# A minibinder against the helical face of an LprI-like protein

An arginine projected from the target's helical face, with leucines beside it and binder glutamates close to its charged tip. The target was a lysozyme inhibitor LprI-like N-terminal domain-containing protein from Yersiniaceae, and the sequence used may be a single domain of it. All structures and binding effects described here were predicted by a model, and none should be taken as a laboratory result.

Target sequence: MRMRIVALPLIFSAFFSTSPLAADKPESNCLQTAQNQAELNDCAAQTYKNADGEMNKSYKKVMDTLKSSPEKSKALLQAQRAWLKFRDADCAFLSSNSAGGSINAMNNALCLSERTTERTNSLNKIKKCDMGDPECQ

Starting minibinder, 93 residues: DEDEEEEEEELEEVARRVRRFIRALRRLAKKADRGTAAFLELFTRSLQNAIFVSETPEELREMAVELFEQKAKNMDPDLRKKVLKLFEEELED

Here is the predicted structure of the unmutated complex.
């Protein structure tokens, strides 16, 4: 069961994780160089755009591996649909304290980005499991 | 199978309407300030994902409506009026 975690404005885990490894991620750089809220919102939207693109790439690769099994393809599609609806509702709730303010788009986009990156990792594990690894479900 | 073919054709029609709505939102974003454009980008991405994960016209319509209602809460009145007009023109006829 996923717990409701109230997003705090300062919980940019990737943003405050300024290790040298984080410096290799282009999206964190624009968050650090932005000079106003509009630029921060644009940067956060671009971060989500990139995460969304990676997720859909991974999703399509898994679907390609399932094309010979209509039952599995349908199950993954239904799981993806349910996950998208959950993510959007959860991030809308977690960013609700800034609703109506100029910072809301940034908070919402960063929540979406983080959750979408996590989903990409899960989808990539499914692809490896399609190779017959018995430790996979 | 005749029922499945009709549903698939209707899904394709609804998907075409959602894509037109996405294009209209992108045109609106090109003329908007940077913050509004960023907001509309989030909305268009969610709509595209709804197309990817809908198997019936009802599923796609439902998700598009839910997304519009969710995003409308964070639109100022002028933007909401413009986006609602586009939504009605493309998805409600």
């Amino acid at each position: 069961m996923r717990m409701r975690i109230v997003a705090l404005p300062l919980i940019f885990s990737a943003f405050f994780s300024t290790s040298p490894l984080a410096a290799d991620k282009p999206e964190s750089n624009c968050l650090q160089t932005a000079q106003n809220q509009a630029e921060l919102n644009d940067c956060a939207a671009q971060t989500y755009k990139n995460a969304d693109g990676e997720m859909n790439k991974s999703y399509k690769k898994v679907m390609d591996t399932l094309k010979s099994s209509p039952e599995k393809s349908k199950a993954l599609l239904q799981a993806q649909r349910a996950w998208l609806k959950f993510r959007d509702a959860d991030c809308a709730f977690l960013s609700s304290n800034s609703a109506g303010g100029s910072i809301n788009a940034m908070n919402n986009a960063l929540c979406l980005s983080e959750r979408t990156t996590e989903r990409t990792n899960s989808l990539n594990k499914i692809k490896k499991c399609d190779m017959g690894d018995p430790e996979c479900q | 199978d005749e029922d499945e073919e009709e549903e698939e054709e209707e899904l394709e029609e609804v998907a075409r309407r959602v894509r037109r709505f996405i294009r209209a939102l992108r045109r609106l974003a090109k003329k908007a300030d940077r913050g509004t454009a960023a907001f509309l980008e989030l909305f268009t991405r969610s709509l595209q994902n709804a197309i990817f994960v809908s198997e019936t016209p009802e599923e796609l319509r439902e998700m598009a409506v839910e997304l519009f209602e969710q995003k409308a809460k964070n639109m100022d009145p002028d933007l909401r009026k413009k986006v609602l007009k586009l939504f009605e023109e493309e998805l409600e006829d």

In each round, a script made one or more substitutions in the parent, meaning the best design up to that point.

## Helix 2 and the near end of the target sequence

Round 1 combined E41Q, L42R and E59S. On binder helix 2, E41 had grazed target K49, and L42 had rested against target A45, Y48 and A109. On helix 3, E59 had contacted target R81, partly through a backbone hydrogen bond. Predicted binding was far weaker, and the parent stayed. The model found no reliable placement for the variant. An arginine may have fitted poorly on the largely nonpolar patch, but no substitution could be blamed individually.

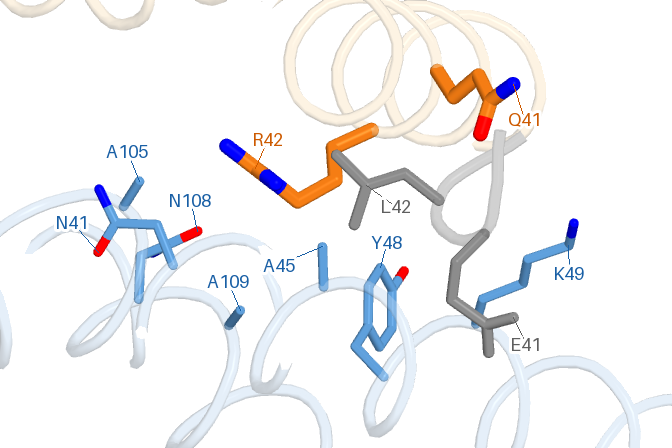
L42R and E41Q near target A45, Y48, K49 and A109, with old side chains in gray, new ones in orange and target residues in blue. Each close-up shows one of several predicted models, with close polar atoms joined by dashes; the text goes by what most predictions agree on, which may be fewer bonds.

Round 2 tested R34T on helix 2, where the arginine had lain against target A38, E39 and D42. Computed binding was about the same, so the substitution was not kept. Threonine still reached target A38 and D42, suggesting that a long, positive side chain was dispensable here.

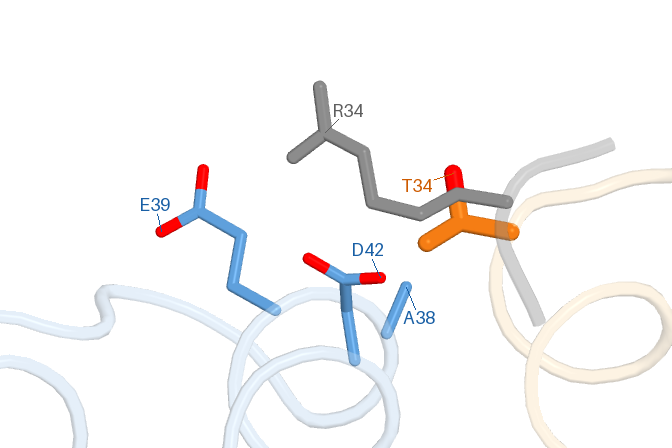
R34T beside target A38, E39 and D42.

## Helix 3 along target R81 to D88

In round 3, E62K replaced a helix 3 glutamate that had formed a salt bridge with target R81. The calculation strongly disfavored it, and no dependable pose emerged. Reversing the charge probably turned attraction into repulsion near target R81 and K85.

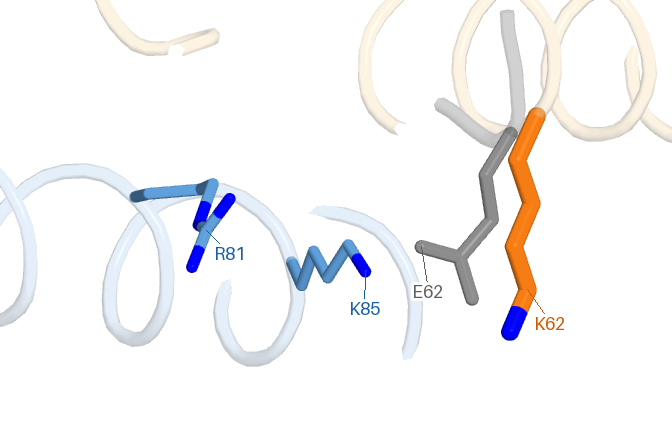
E62K facing target R81 and K85.

Round 4 made E62R, exchanging the same partner of target R81 for arginine. By the model, this variant was much less likely to bind, and E62 remained. Its placement was also uncertain. The agreement between lysine and arginine pointed to positive charge as the likely problem.

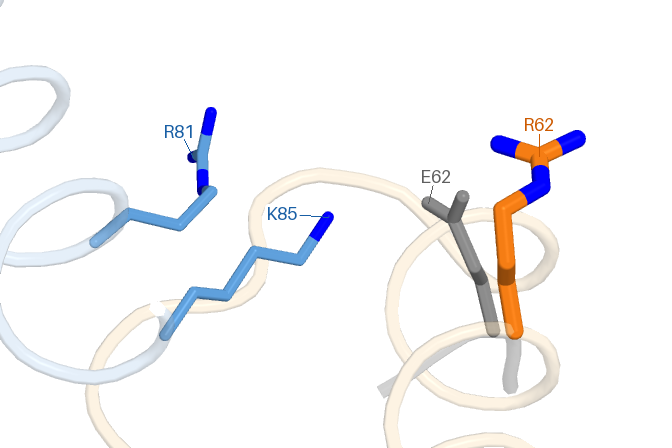
E62R facing target R81 and K85.

Round 5 introduced L67F on helix 3, where leucine had only brushed target D88. The modelled interface improved, and the variant became the parent. Phenylalanine packed against target D88, while binder S46 gained a hydrogen bond to that aspartate and binder N74 made a backbone-to-backbone bond with target G100. Binder Q70 moved from target D88 and A92 to A89, and binder E55 lost target K74. The larger ring may have filled a gap and settled the neighboring polar groups.

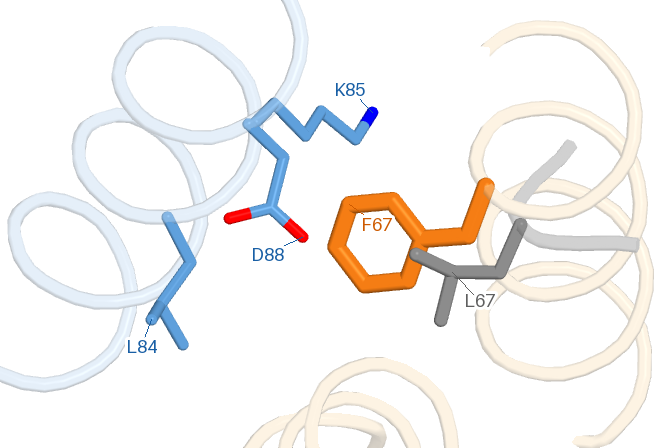
L67F next to target L84, K85 and D88.

## Helix 2 and the loop after it

Round 6 tried R45I on helix 2. The arginine had packed against target Y48 and K49 and formed a salt bridge with D52, while lying near the like charge of K49. Computed binding went up, and I45 was carried forward. Isoleucine touched the same target residues. Binder F52 also reached target Y59, binder V53 gained a backbone hydrogen bond to target R81, and binder Q70 regained target D88. Neutral packing without repulsion apparently outweighed the lost salt bridge.

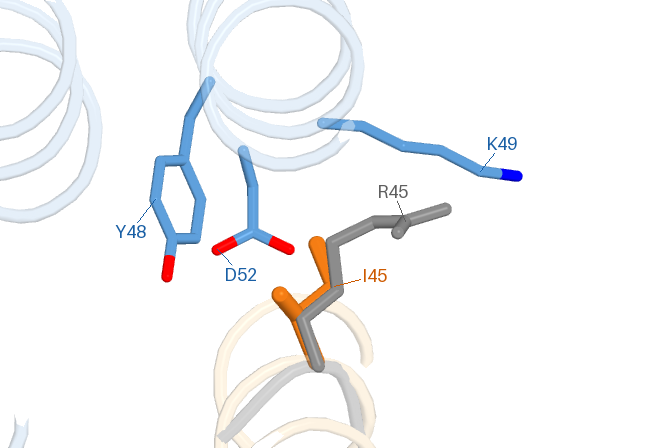
R45I against target Y48, K49 and D52.

Round 7 placed E55T in the loop after helix 2, where glutamate had leaned on target L77. Predicted binding hardly changed, and the parent was retained. Threonine only skimmed that leucine, and contacts from binder V53 to target L77 and binder M63 to target L84 disappeared. This edge seemed to tolerate some loosening.

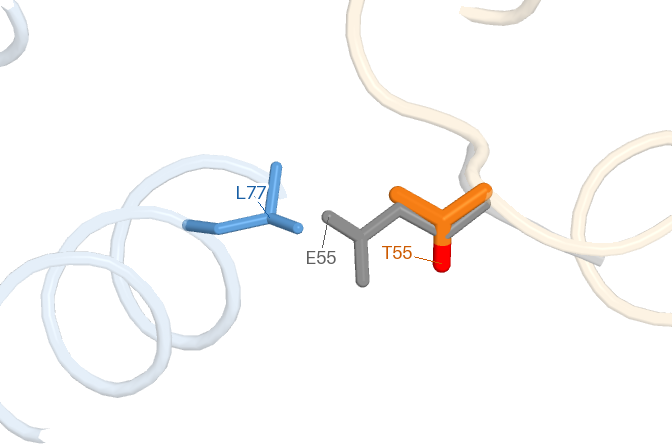
E55T near target L77.

In round 8, V53D changed the end of helix 2. Valine had nestled among target L77, R81 and L84, with a backbone hydrogen bond to R81. Computed binding fell sharply, and the variant was dropped. The model could not position it with confidence. Despite the nearby arginine, burying a carboxylate between leucines was probably costly.

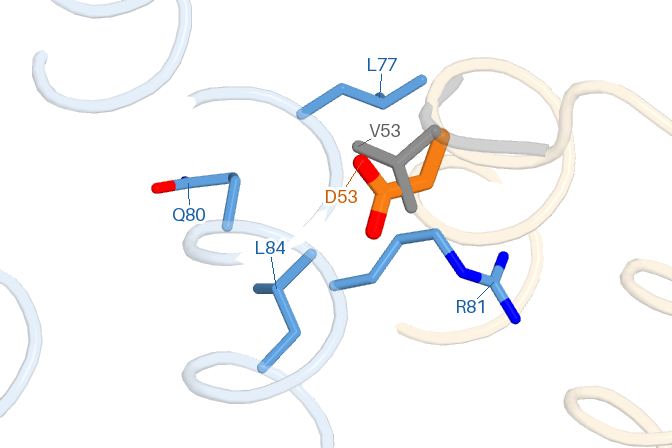
V53D, laid onto the parent's pose, among target L77, Q80, R81 and L84.

Round 9 brought together E41D, N49H and V53Q on helix 2. Binder E41 had lightly touched target A45 and K49, binder N49 had hydrogen-bonded to target D52 and N56 and contacted L84, and binder V53 had sat against target L77, R81 and L84. The modelled interface deteriorated greatly, and none was kept. In a shifted pose, D41 formed a salt bridge with target K49, H49 bonded to target D52 and R87, and Q53 lay against target L84 and K85. Packing with target A38, N41 and A105 was lost, and the new contacts apparently did not compensate.

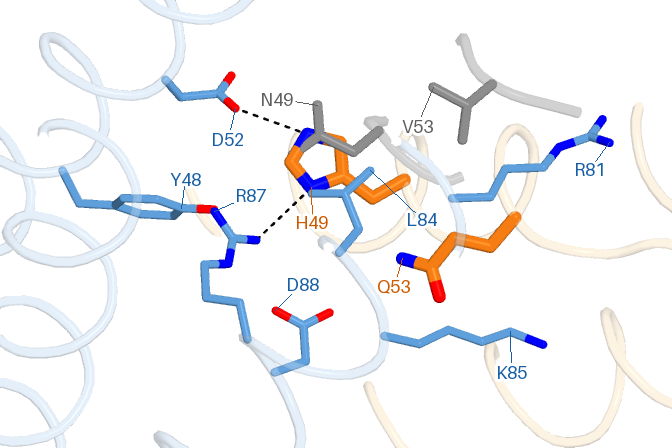
N49H and V53Q with target D52, R81, L84, K85 and R87.

Round 10 isolated V53Q, again replacing the valine that had met target L77, R81 and L84. Predicted binding was much weaker, so valine stayed. Glutamine hydrogen-bonded to target Y59, packed against Y59, L77, Q80 and L84, and kept the backbone bond to R81. These contacts did not explain the loss, though together with V53D it suggested a preference for a compact, nonpolar side chain.

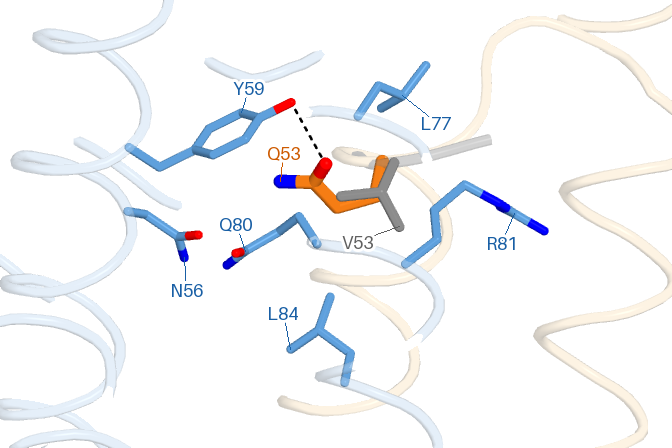
V53Q among target Y59, L77, Q80, R81 and L84.

Round 11 made I45E, where isoleucine had covered target Y48, K49 and D52. The substitution was heavily disfavored by the calculation and discarded. Glutamate still touched target Y48 and K49 but approached the negative D52, and binder M63 lost target L84. With opposite target charges side by side, either arginine or glutamate met a like charge, which may explain why isoleucine outperformed both.

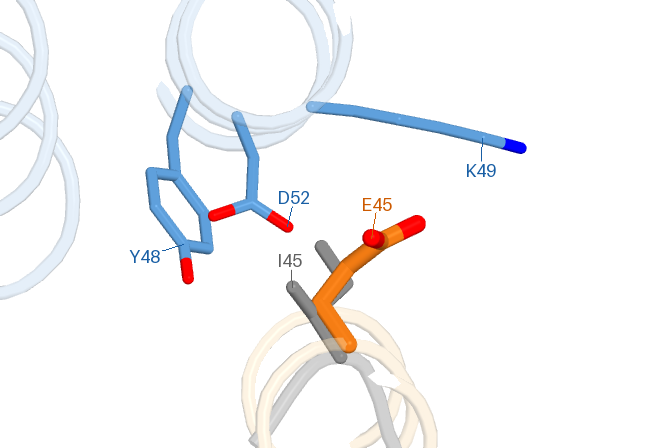
I45E against target Y48, K49 and D52.

## Both helices around target D88 and G100 to L112

Round 12 combined V53T, F67V and K71L. Binder V53 had contacted target L77, R81 and L84. On helix 3, F67 had packed against target L84 and D88, and K71 had hydrogen-bonded to target N108. Computed binding went down, leaving the parent in place. T53 kept target L84 and the backbone bond to R81, while V67 and L71 scarcely reached target D88 and N108, respectively. Binder M63 also lost target L84. Thinner packing and the missing hydrogen bond were plausible causes, but could not be separated.

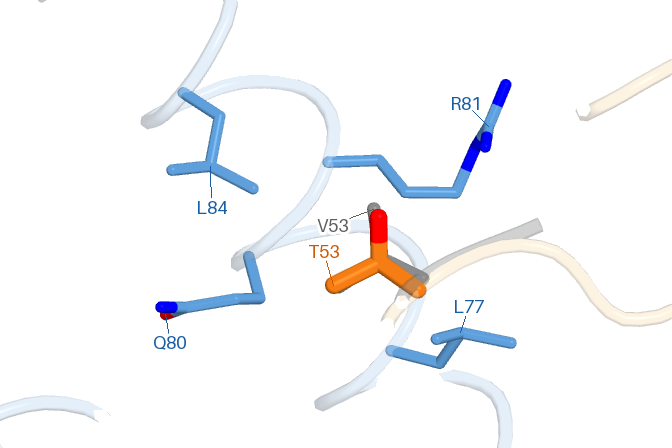
V53T among target L77, Q80, R81 and L84.

Round 13 tested D76I in the loop after helix 3, where aspartate had made glancing contact with target G100. The model rated binding about equally likely, and the parent stood. Isoleucine packed against the glycine, but this peripheral contact seemed to add little.

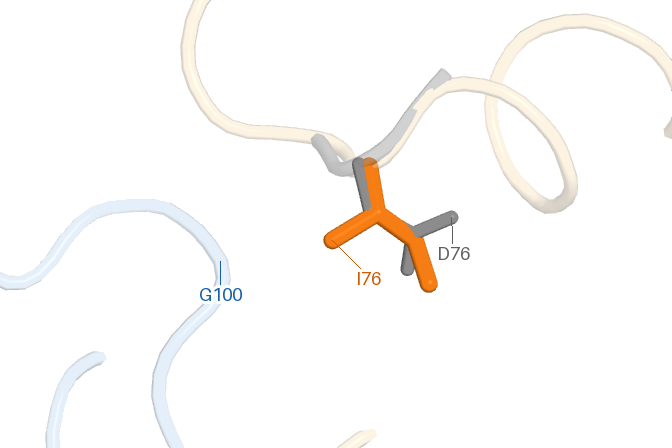
D76I beside target G100.

In round 14, L42S replaced the helix 2 leucine that had spanned target A45, Y48, A105, N108 and A109. Computed binding held roughly level, and serine was not adopted. It made only faint contact with target Y48, N108 and L112, and the hydrogen bonds from binder K71 to target N108 and between the backbones of binder N74 and target G100 vanished. The contacts did not explain why this cost so little.

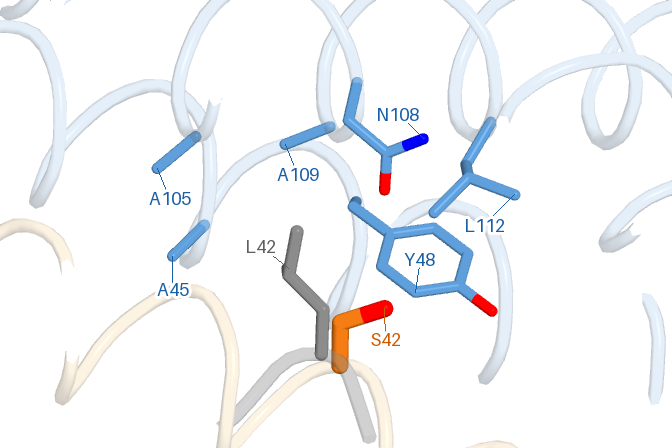
L42S over target A45, Y48, A105, N108, A109 and L112.

Round 15 put E62D, F67V and Q70R into helix 3. In the parent, E62 had formed a salt bridge with target K85, F67 had touched target L84 and D88, and Q70 had rested on target D88 and A89. Predicted binding was far weaker, and the set was rejected. Neither D62 nor V67 held a steady contact, while R70 lay along target D88, A89 and A92. Among other losses, binder S46 no longer bonded to target D88. The shorter side chains at 62 and 67 may have lacked reach, though the arginine could also have contributed.

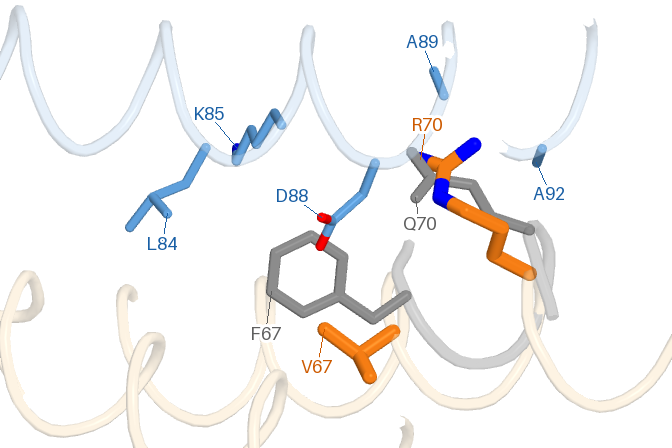
Q70R and F67V along target L84, K85, D88, A89 and A92.

## Early helix 2 and late helix 3

Round 16 tried R34Y, where arginine had touched target A38 and formed a salt bridge with D42. The calculation showed no real preference, so R34 remained. Tyrosine lay against target Q37, A38 and S102, and binder Q70 gained a hydrogen bond to the backbone of target K85. As with threonine, the position appeared permissive.

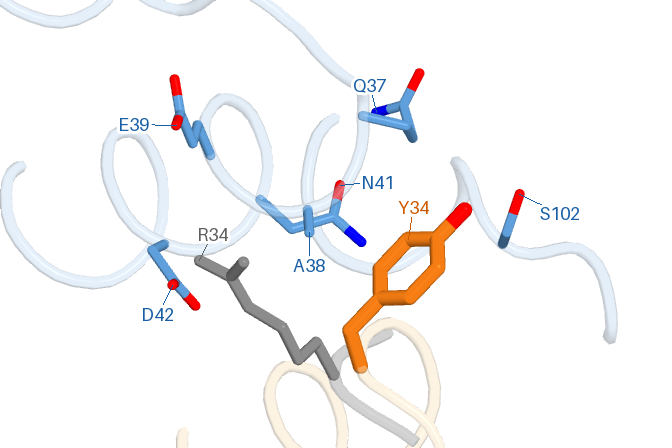
R34Y near target Q37, A38, D42 and S102.

Round 17 combined G35S, Q70N and D76S. G35 on helix 2 had barely reached target N41 and A105, Q70 on helix 3 had packed against target D88 and A89, and loop residue D76 had grazed target G100. Predicted binding was stronger, and this design became the parent. S35 hydrogen-bonded to target N41 and touched S102, while N70 kept its packing and bonded to target D88. S76 remained marginal. Binder K71 gained a salt bridge with target D88 and binder N74 bonded to target S95 and N104, although binder V53 lost its backbone bond to target R81. The added polar contacts probably helped, but no single substitution could take the credit.

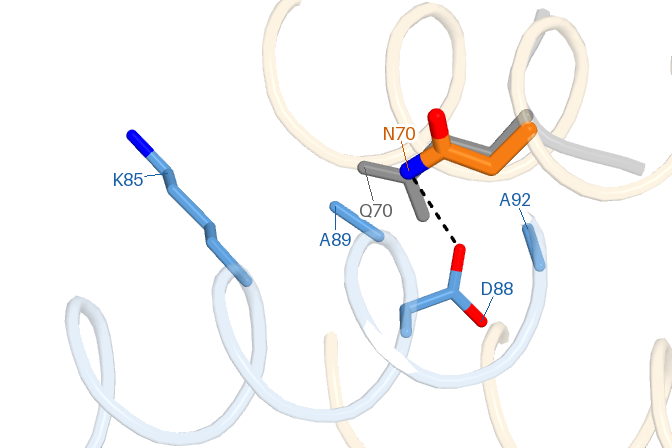
Q70N next to target K85, D88, A89 and A92.

Round 18 made L42V, where leucine had covered target A45, Y48, A105, N108, A109 and L112. The modelled interface was about as good as before, and leucine was retained. Valine reached only target A45 and Y48. Binder E66 gained a salt bridge with target K85, while binder N74 lost its bond to target S95. Like serine, valine suggested that broad coverage here was not essential.

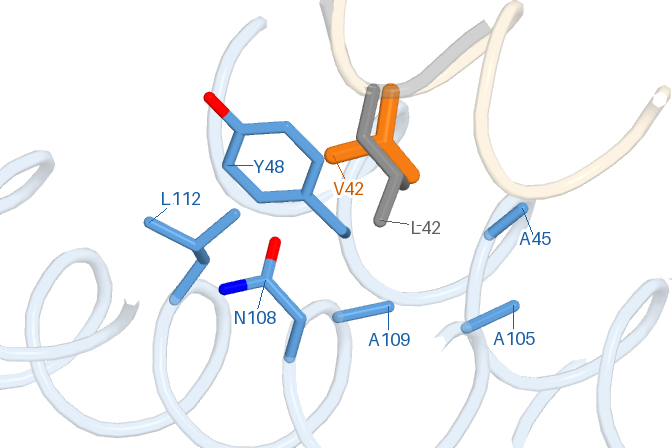
L42V over target A45, Y48, A105, N108, A109 and L112.

## The interface as a whole

The best design came from round 17 and carried G35S, R45I, L67F, Q70N and D76S. Its predicted binding was far stronger than that of the start, and the model was confident in its interface.

Final sequence: DEDEEEEEEELEEVARRVRRFIRALRRLAKKADRSTAAFLELFTISLQNAIFVSETPEELREMAVEFFENKAKNMSPDLRKKVLKLFEEELED

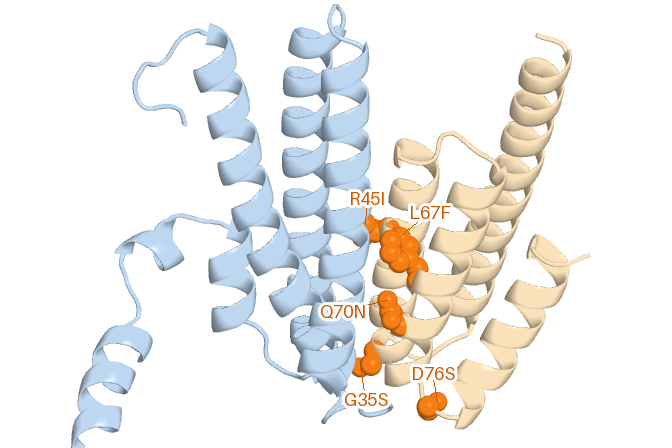
The final complex, with the target in pale blue, the binder in pale orange and side chains that differ from the start as orange spheres.

The predictions favored a binder with nonpolar side chains at key positions: isoleucine at 45 against target Y48, K49 and D52, valine at 53 among target L77, R81 and L84, and phenylalanine at 67 against target L84 and D88. They also favored glutamate at 62, opposite target R81 and K85. In the preferred model, binder S46, N70 and K71 surrounded target D88 with polar partners, and binder S35, N49 and N74 supplied further hydrogen bonds, although none of these was tested alone.

Binder positions 34, 55 and 76 tolerated the single substitutions tried, and 42 accepted smaller neutral residues. The calculations argued most clearly against a positive charge at 62, either charge at 45, and a charged or larger polar side chain at 53.